# Designing a nanobody against ferrous iron transport protein A

An arginine on a strand of ferrous iron transport protein A, from the Terrabacteria group, meets the starting nanobody through its charge, its backbone and close packing. Around it lie the strands, loops and helices that complete the site. Every structure and outcome here is a computer prediction, and nothing has been measured at the bench.

Target sequence: MTLKSAVIGDTYVVEAINLDIGTRRRLGALGITRGTPVRMLNRNRGGTVILMVRGSRLAVGKRIAKSIEIRRLSYEKRIKCRVCR

Starting nanobody: AVQLQASGGGFVQPGGSLRLSCAASGFTASLLNFGWFRQAPGKEREFVSYINSDGGTTYYEDSVKGRFTISRDNSKNTVYLQMNSLRAEDTATYYCAASEDDIFVFSKASYWGQGTQVTVSS

Modelled complex:
């Protein structure tokens, strides 16, 4: 599944970033790499998603959101993940 | 490079309204995502509102939701912040900010305008 289909309020882990090297480097500089926990905060009609990553909020456009593969964090890991809160 | 000019601030009583404008110029200004931020004296700059490049997506900080409305007119490369039901805690210097790509970091932006002062006082 991708960030495009993430449920608001839920926490995920980045599995893959299917984007060009330049965009991947920019996401990495923001702390978004494979294995990064992300919390879905909001999604609006234009396809932009609002995320919490490492205590910072950011808006990610629909092109990027549909290209980031995610999986749901287990219940135990979500409770222990301070940056996801 | 992109240049941003914020205007429309002023002195207003609680419950009043103001409309801020942010005029953008540059080769890619119509492709920008915009945000409004504010900073009260002695406080850190905080996010207020966001609008994406085509205006289809907006987002508001909880403290302003329902009172503030962000909009844009791409024919004029201008973003607006309509502020209604103003409160004393809305007193701050308001900044418009922009990013050229489909990532907008709420704590940092690529381009910043000079601020416009909003003062809400009885």
């Amino acid at each position: 599944m991708t960030l495009k289909s993430a449920v608001i309020g839920d926490t995920y882990v980045v599995e893959a970033i299917n984007l060009d090297i330049g965009t991947r480097r920019r996401l990495g500089a923001l702390g978004i790499t494979r294995g990064t926990p992300v919390r879905m905060l909001n999604r609006n009609r234009g396809g932009t998603v609002i995320l919490m990553v490492r205590g910072s909020r950011l808006a990610v456009g629909k092109r990027i959101a549909k290209s980031i593969e995610i999986r749901r964090l287990s219940y135990e890991k979500r409770i222990k993940c301070r940056v996801c809160r | 490079a992109v240049q941003l000019q914020a205007s429309g601030g002023g002195f207003v009583q609680p419950g009043g309204s103001l409309r801020l404008s942010c005029a953008a110029s540059g080769f890619t200004a119509s492709l920008l995502n915009f945000g409004w931020f504010r900073q009260a004296p002695g406080k850190e700059r905080e996010f207020v509102s966001y609008i994406n490049s085509d205006g289809g997506t907006t987002y508001y900080e909880d403290s302003v939701k329902g009172r503030f409305t962000i909009s844009r007119d791409n024919s004029k490369n201008t973003v607006y912040l309509q502020m209604n039901s103003l409160r004393a805690e809305d007193t701050a210097t308001y900044y418009c900010a922009a990013s050229e790509d489909d990532i907008f970091v709420f704590s940092k932006a690529s381009y910043w305008g000079q601020g416009t002062q909003v003062t809400v006082s009885s």

Numbering is sequential along each chain, with no antibody scheme. The arginine is target Arg57, which forms a salt bridge with Glu61 of the binder's framework. The binder's CDR3 loop pairs with the backbone of target Arg57, Ala59 and Gly61, while CDR2 lies against the target from Asn42 to Ile50. Each mutant carries binder substitutions made on the incumbent, the best design so far, and is compared with it.

1. What does Val105Leu do in CDR3? The ranking is about the same, and the starting design remains the incumbent. Valine packs against target Leu30, whereas the longer leucine only grazes target Leu30, Ser56, Arg57 and Leu58. The extra hydrocarbon seems to find no snug place.

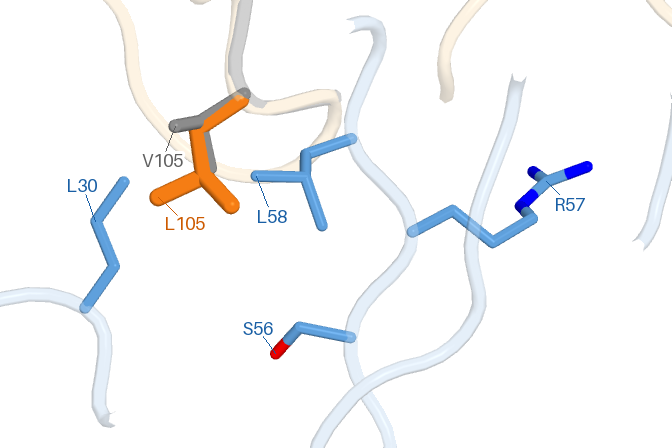
Val105Leu is shown with the old side chain gray, the new one orange, and target Leu30, Ser56, Arg57 and Leu58 blue. Throughout, dashed lines are the polar contacts of just the one model drawn; only those that persist from model to model count as bonds in the text.

2. How does Asp102Glu fare in CDR3? It ranks roughly level with the incumbent and is not kept. Both acids form a salt bridge with target Arg63, rest against target Ile64 and share a backbone hydrogen bond with target Gly61. Either length appears acceptable.

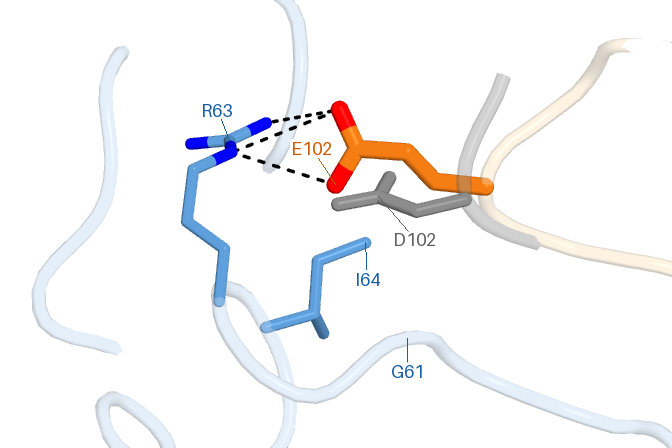
Asp102Glu is shown with target Gly61, Arg63 and Ile64.

3. What follows from Gly56Met and Tyr59Leu in CDR2, with Phe106Leu in CDR3? The mutant ranks lower and is dropped. In the incumbent, Gly56 skims target Arg45 and Gly46, Tyr59 lies against target Asn42 and Ile50, and Phe106 covers target Ile50, Arg57, Leu58 and Ala59. Losing both rings may leave this surface poorly covered, but the mutant cannot be placed reliably and no substitution can be singled out.

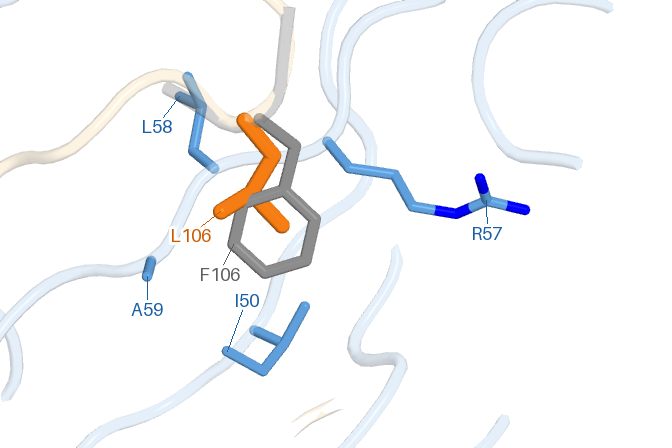
Phe106Leu is shown with target Ile50, Arg57, Leu58 and Ala59.

4. What about Asn52Thr and Tyr59Trp in CDR2, with Ile103Phe in CDR3? Together they underperform in silico. Originally Asn52 brushes target Thr48, Tyr59 meets target Asn42 and Ile50, and Ile103 sits against the target's helical Leu27 and Ile64. The larger rings might crowd these spots, though the mutant's own contacts are uncertain.

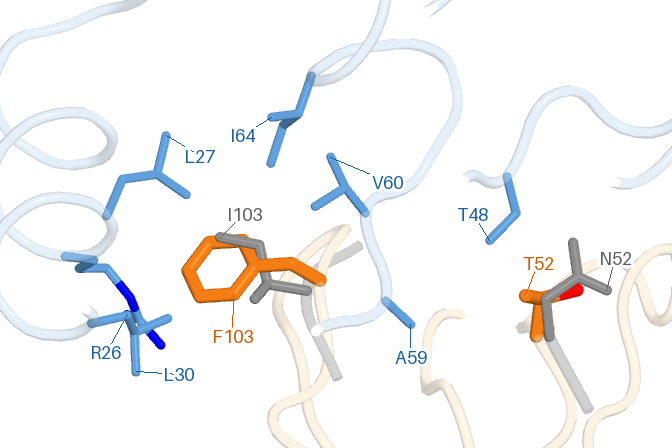
Ile103Phe and Asn52Thr are shown with target residues including Leu27, Thr48 and Ile64.

5. Where does Asp102Phe rank? It ranks lower than the incumbent. Phenylalanine cannot reproduce the aspartate's salt bridge with target Arg63, and no dependable arrangement of the complex emerges. Since glutamate is tolerated, lost charge or added ring bulk is a plausible cause.

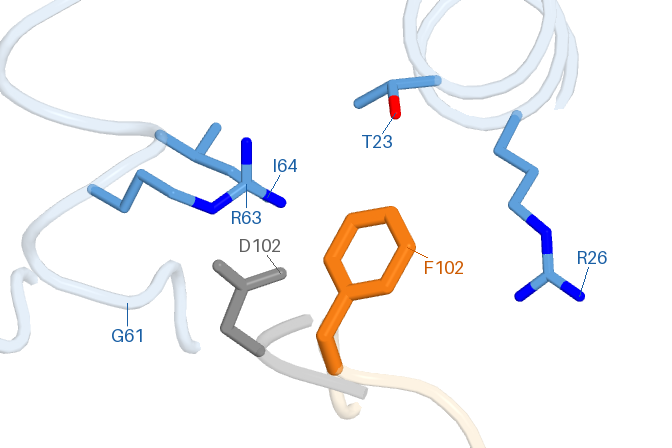
Asp102Phe is shown with target Thr23, Arg26, Gly61, Arg63 and Ile64.

6. What is the effect of Asp102Trp? This substitution is expected to hurt. A large neutral ring replaces the small acid beside target Arg63 and Ile64, and the binder's position becomes uncertain. Any hydrophobic contact on offer apparently fails to compensate.

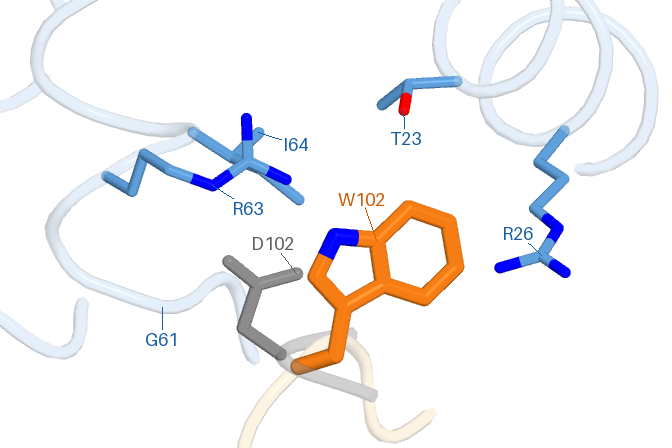
Asp102Trp is shown with target Thr23, Arg26, Gly61, Arg63 and Ile64.

7. How do Tyr50Phe in CDR2 and Asp102Ser and Ser107Val in CDR3 combine? The modelled interface deteriorates. The mutant removes the hydroxyl from a ring resting on target Ala59, loses the acid facing target Arg63, and puts valine where serine grazes target Ser56 and Arg57. Charge loss would fit the other results at binder position 102, but the new contacts are unresolved and any of the three could contribute.

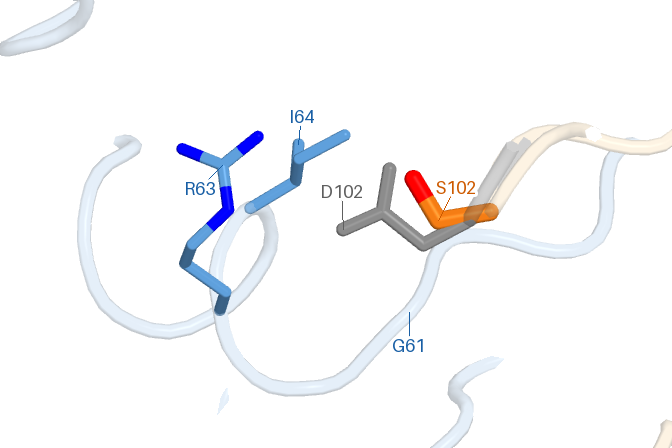
Asp102Ser is shown with target Gly61, Arg63 and Ile64.

8. What happens with Phe104Trp in CDR3? It underperforms in silico and cannot be positioned with confidence. Binder Phe104 shares a backbone hydrogen bond with target Ala59. Tryptophan could in principle make the same bond, so the contacts do not explain the result.

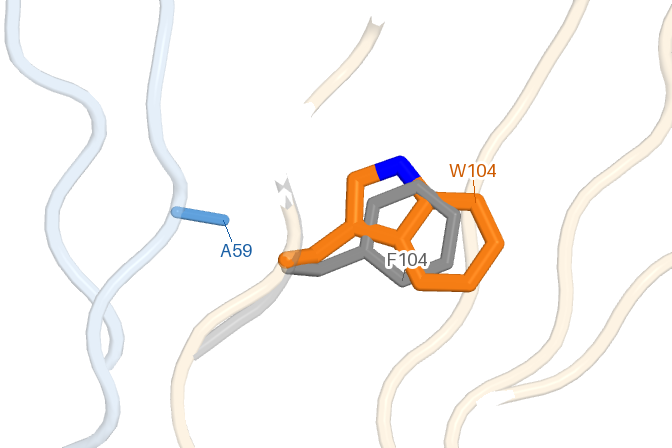
Phe104Trp is shown with target Ala59.

9. What comes of Thr57Tyr in CDR2, with Phe104Tyr and Phe106Tyr in CDR3? This trio ranks lower. Binder Thr57 fits against target Asn44 and Thr48 and hydrogen-bonds to the backbone of target Gly46, while both phenylalanines pair with the target strand. A bulky ring at the loop or new hydroxyls along the strand could interfere, but there is no trustworthy structure to settle it.

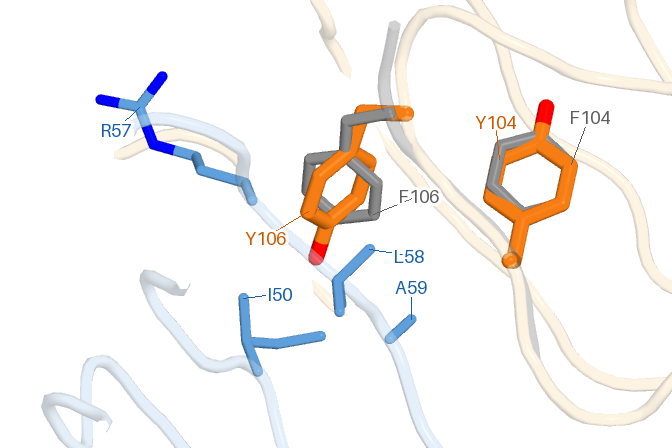
Phe106Tyr and Phe104Tyr are shown with target Ile50, Arg57, Leu58 and Ala59.

10. How does Phe106Tyr fare alone? The modelled interface deteriorates. Phenylalanine lies over target Ile50, Arg57, Leu58 and Ala59, a largely nonpolar patch. Where tyrosine would sit is unclear, but its only addition is a hydroxyl, which may be costly to bury without a hydrogen-bond partner.

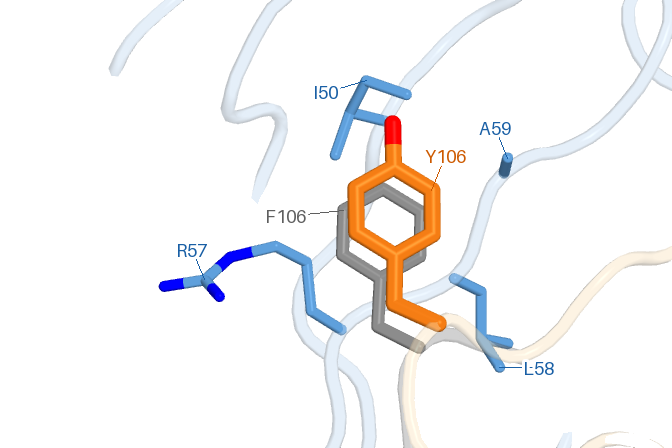
Phe106Tyr is shown with target Ile50, Arg57, Leu58 and Ala59.

11. What do Tyr59Arg in CDR2 and Asp101Glu and Phe104Tyr in CDR3 produce? The combination is expected to hurt. It puts a positive charge where tyrosine meets target Asn42 and Ile50, lengthens the acid paired with target Arg26, and adds a hydroxyl to the residue bonded to target Ala59. With the mutant's placement in doubt, the cause stays open.

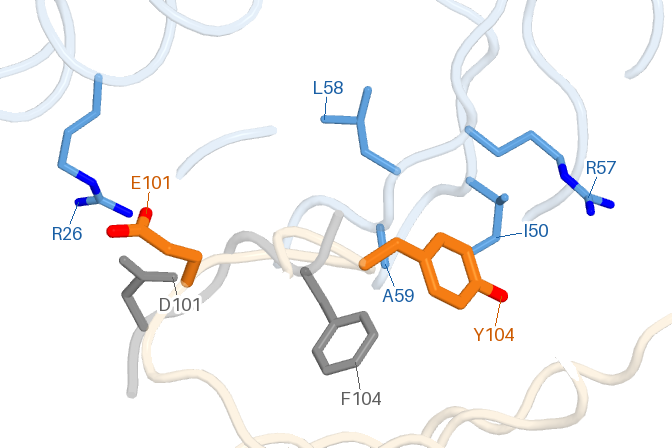
Phe104Tyr and Asp101Glu are laid onto the earlier design's pose, with target Arg26, Ile50, Arg57, Leu58 and Ala59.

12. Where does a mutant with Thr57Asp, Asp102Glu and Phe106Glu land? It ranks lower, with no reliable binding geometry. Acids replace the threonine beside target Asn44 and Thr48 and the ring over target Ile50 and Ala59. Asp102Glu is neutral alone, and charge on the nonpolar patch is a reasonable suspect, although it is not tested separately.

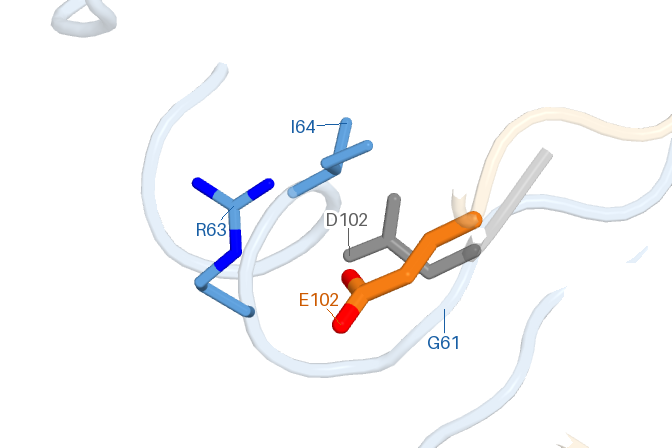
Asp102Glu is shown with target Gly61, Arg63 and Ile64.

13. What if Thr57Asp and Asp102Glu come with Phe106Ala? This mutant underperforms in silico, so the starting design is still the incumbent. The new contacts are uncertain, but alanine is probably too small to cover target Ile50, Arg57, Leu58 and Ala59 as phenylalanine does. The part played by Thr57Asp cannot be separated out.

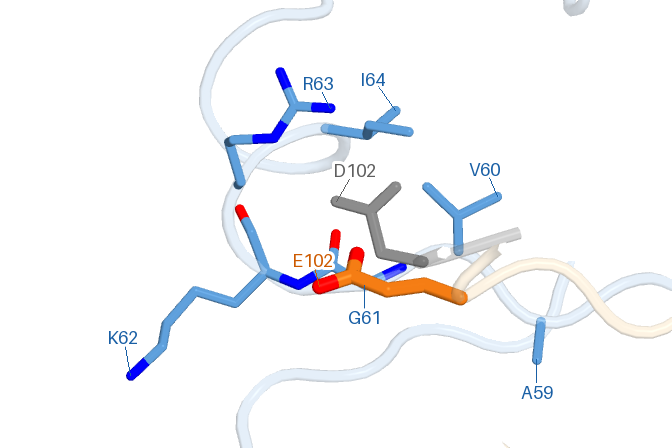
Asp102Glu is laid onto the earlier design's pose, with target Ala59 through Ile64.

14. What follows from Thr57Asp in CDR2, with Ile103Leu and Ser107Arg in CDR3? The mutant ranks far higher and becomes the incumbent, carrying all three forward. Where threonine hydrogen-bonds to the backbone of target Gly46, aspartate bonds to the backbones of target Gly46, Gly47 and Thr48 and to the Thr48 side chain. A carboxylate is well suited to gathering a loop's amide and hydroxyl donors. Binder Leu103 retains isoleucine's packing against target Leu27 and Ile64 and also reaches target Arg26 and Val60. Binder Arg107 only brushes target Gly55 and Ser56. The richer bonding and broader packing are likely contributors, but the gain belongs to the set.

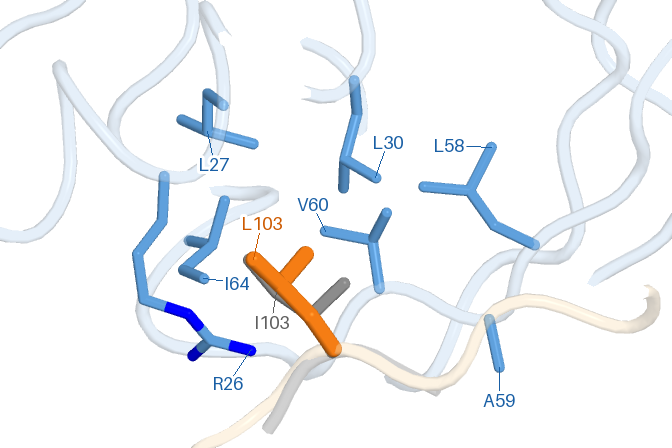
Ile103Leu is shown with target residues including Arg26, Leu27, Val60 and Ile64.

15. What does Asp102Trp do on this incumbent? The modelled interface deteriorates sharply, and the mutant is dropped. Here the aspartate nestles against target Gly61 and Ile64 and pairs with target Arg63, whereas the tryptophan mutant has no clear placement. The gains elsewhere apparently cannot offset a bulky neutral residue at this spot.

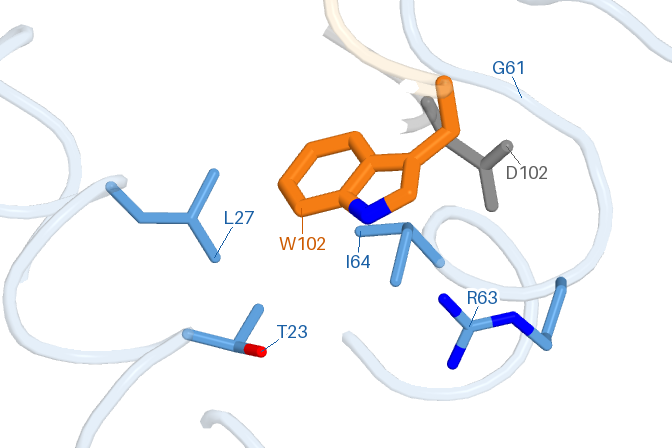
Asp102Trp is shown with target Thr23, Leu27, Gly61, Arg63 and Ile64.

16. How does Val105Asp fare in CDR3? It outperforms the incumbent in silico by a wide margin and replaces it. Valine's packing against target Leu30 gives way to a hydrogen bond with target Ser56. Binder Arg107 now settles against that serine too, while binder Asp102 and Phe106 lose their packing against target Gly61 and Leu58, respectively. Given that leucine brings no gain on the starting design, this position seems better served by a polar partner for the serine than by more hydrocarbon.

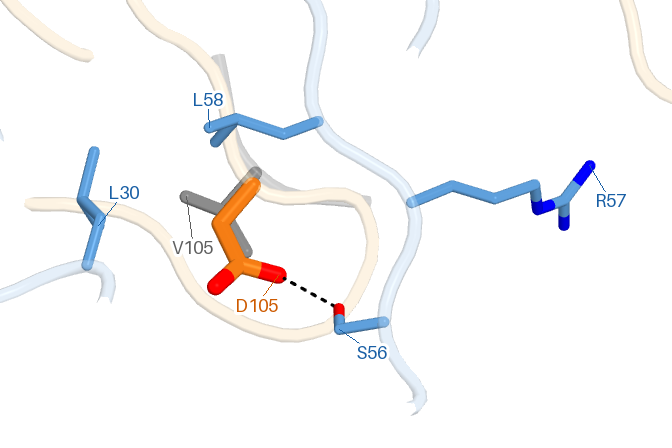
Val105Asp is shown with target Leu30, Ser56, Arg57 and Leu58.

17. What is the effect of Arg107Gly in CDR3? The ranking hardly moves, and the incumbent stays. Arginine hydrogen-bonds to the backbone of target Gly55 and lies against target Ser56, which glycine merely skims. Those contacts therefore appear to add little.

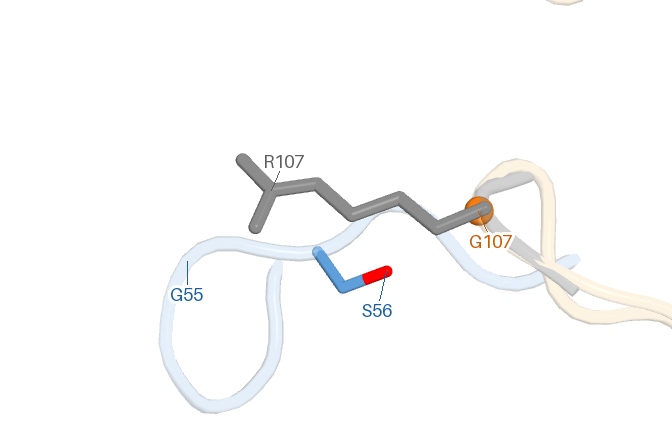
Arg107Gly is shown with target Gly55 and Ser56.

The best design overall is mutant 16, which carries Thr57Asp, Ile103Leu, Val105Asp and Ser107Arg. It ranks far higher than the start, and its interface is predicted with confidence.

Final nanobody: AVQLQASGGGFVQPGGSLRLSCAASGFTASLLNFGWFRQAPGKEREFVSYINSDGGDTYYEDSVKGRFTISRDNSKNTVYLQMNSLRAEDTATYYCAASEDDLFDFRKASYWGQGTQVTVSS

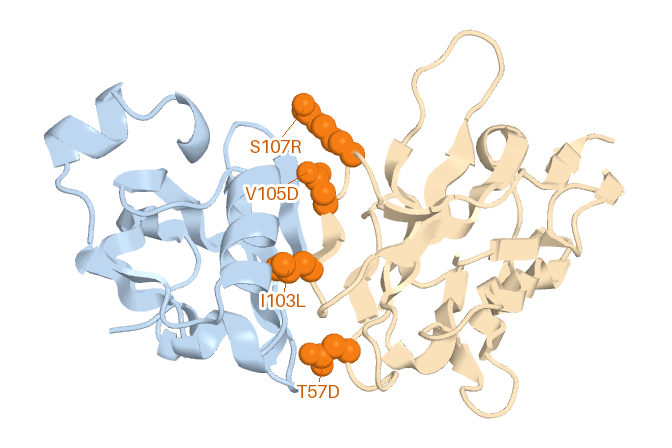
The whole final complex is shown with the target pale blue, the binder pale orange and the side chains that differ from the start as orange spheres.

The predictions favor a CDR3 whose backbone pairs with the target, joining binder positions 102, 104 and 106 to target Gly61, Ala59 and Arg57. Along this stretch they favor phenylalanine at 104 and 106, the latter covering target Ile50, Arg57 and Ala59. Binder Leu103 supplies aliphatic packing against target Arg26, Leu27, Leu30, Val60 and Ile64. In CDR2, Tyr50 rests on target Ala59 and Tyr59 on target Asn42 and Ile50, though neither is varied alone.

Around that nonpolar centre, the predictions favor acids. Binder Asp105, bonded to target Ser56, is the one gain traced to a single substitution. Binder Asp57 grips the target loop from Gly46 to Thr48, although its benefit, like that of Leu103, is seen only in combination. Binder Glu61 pairs with target Arg57. Either acid serves at binder position 102 on the starting design, though in the final model it is binder Asp101 that bridges to both target Arg26 and Arg63. Binder position 107 appears permissive.

The changes to avoid, by these predictions, are large neutral rings at binder position 102, tryptophan at 104 and tyrosine at 106. Every mutant that replaces binder Phe106 ranks lower, so that plain aromatic ring is best kept.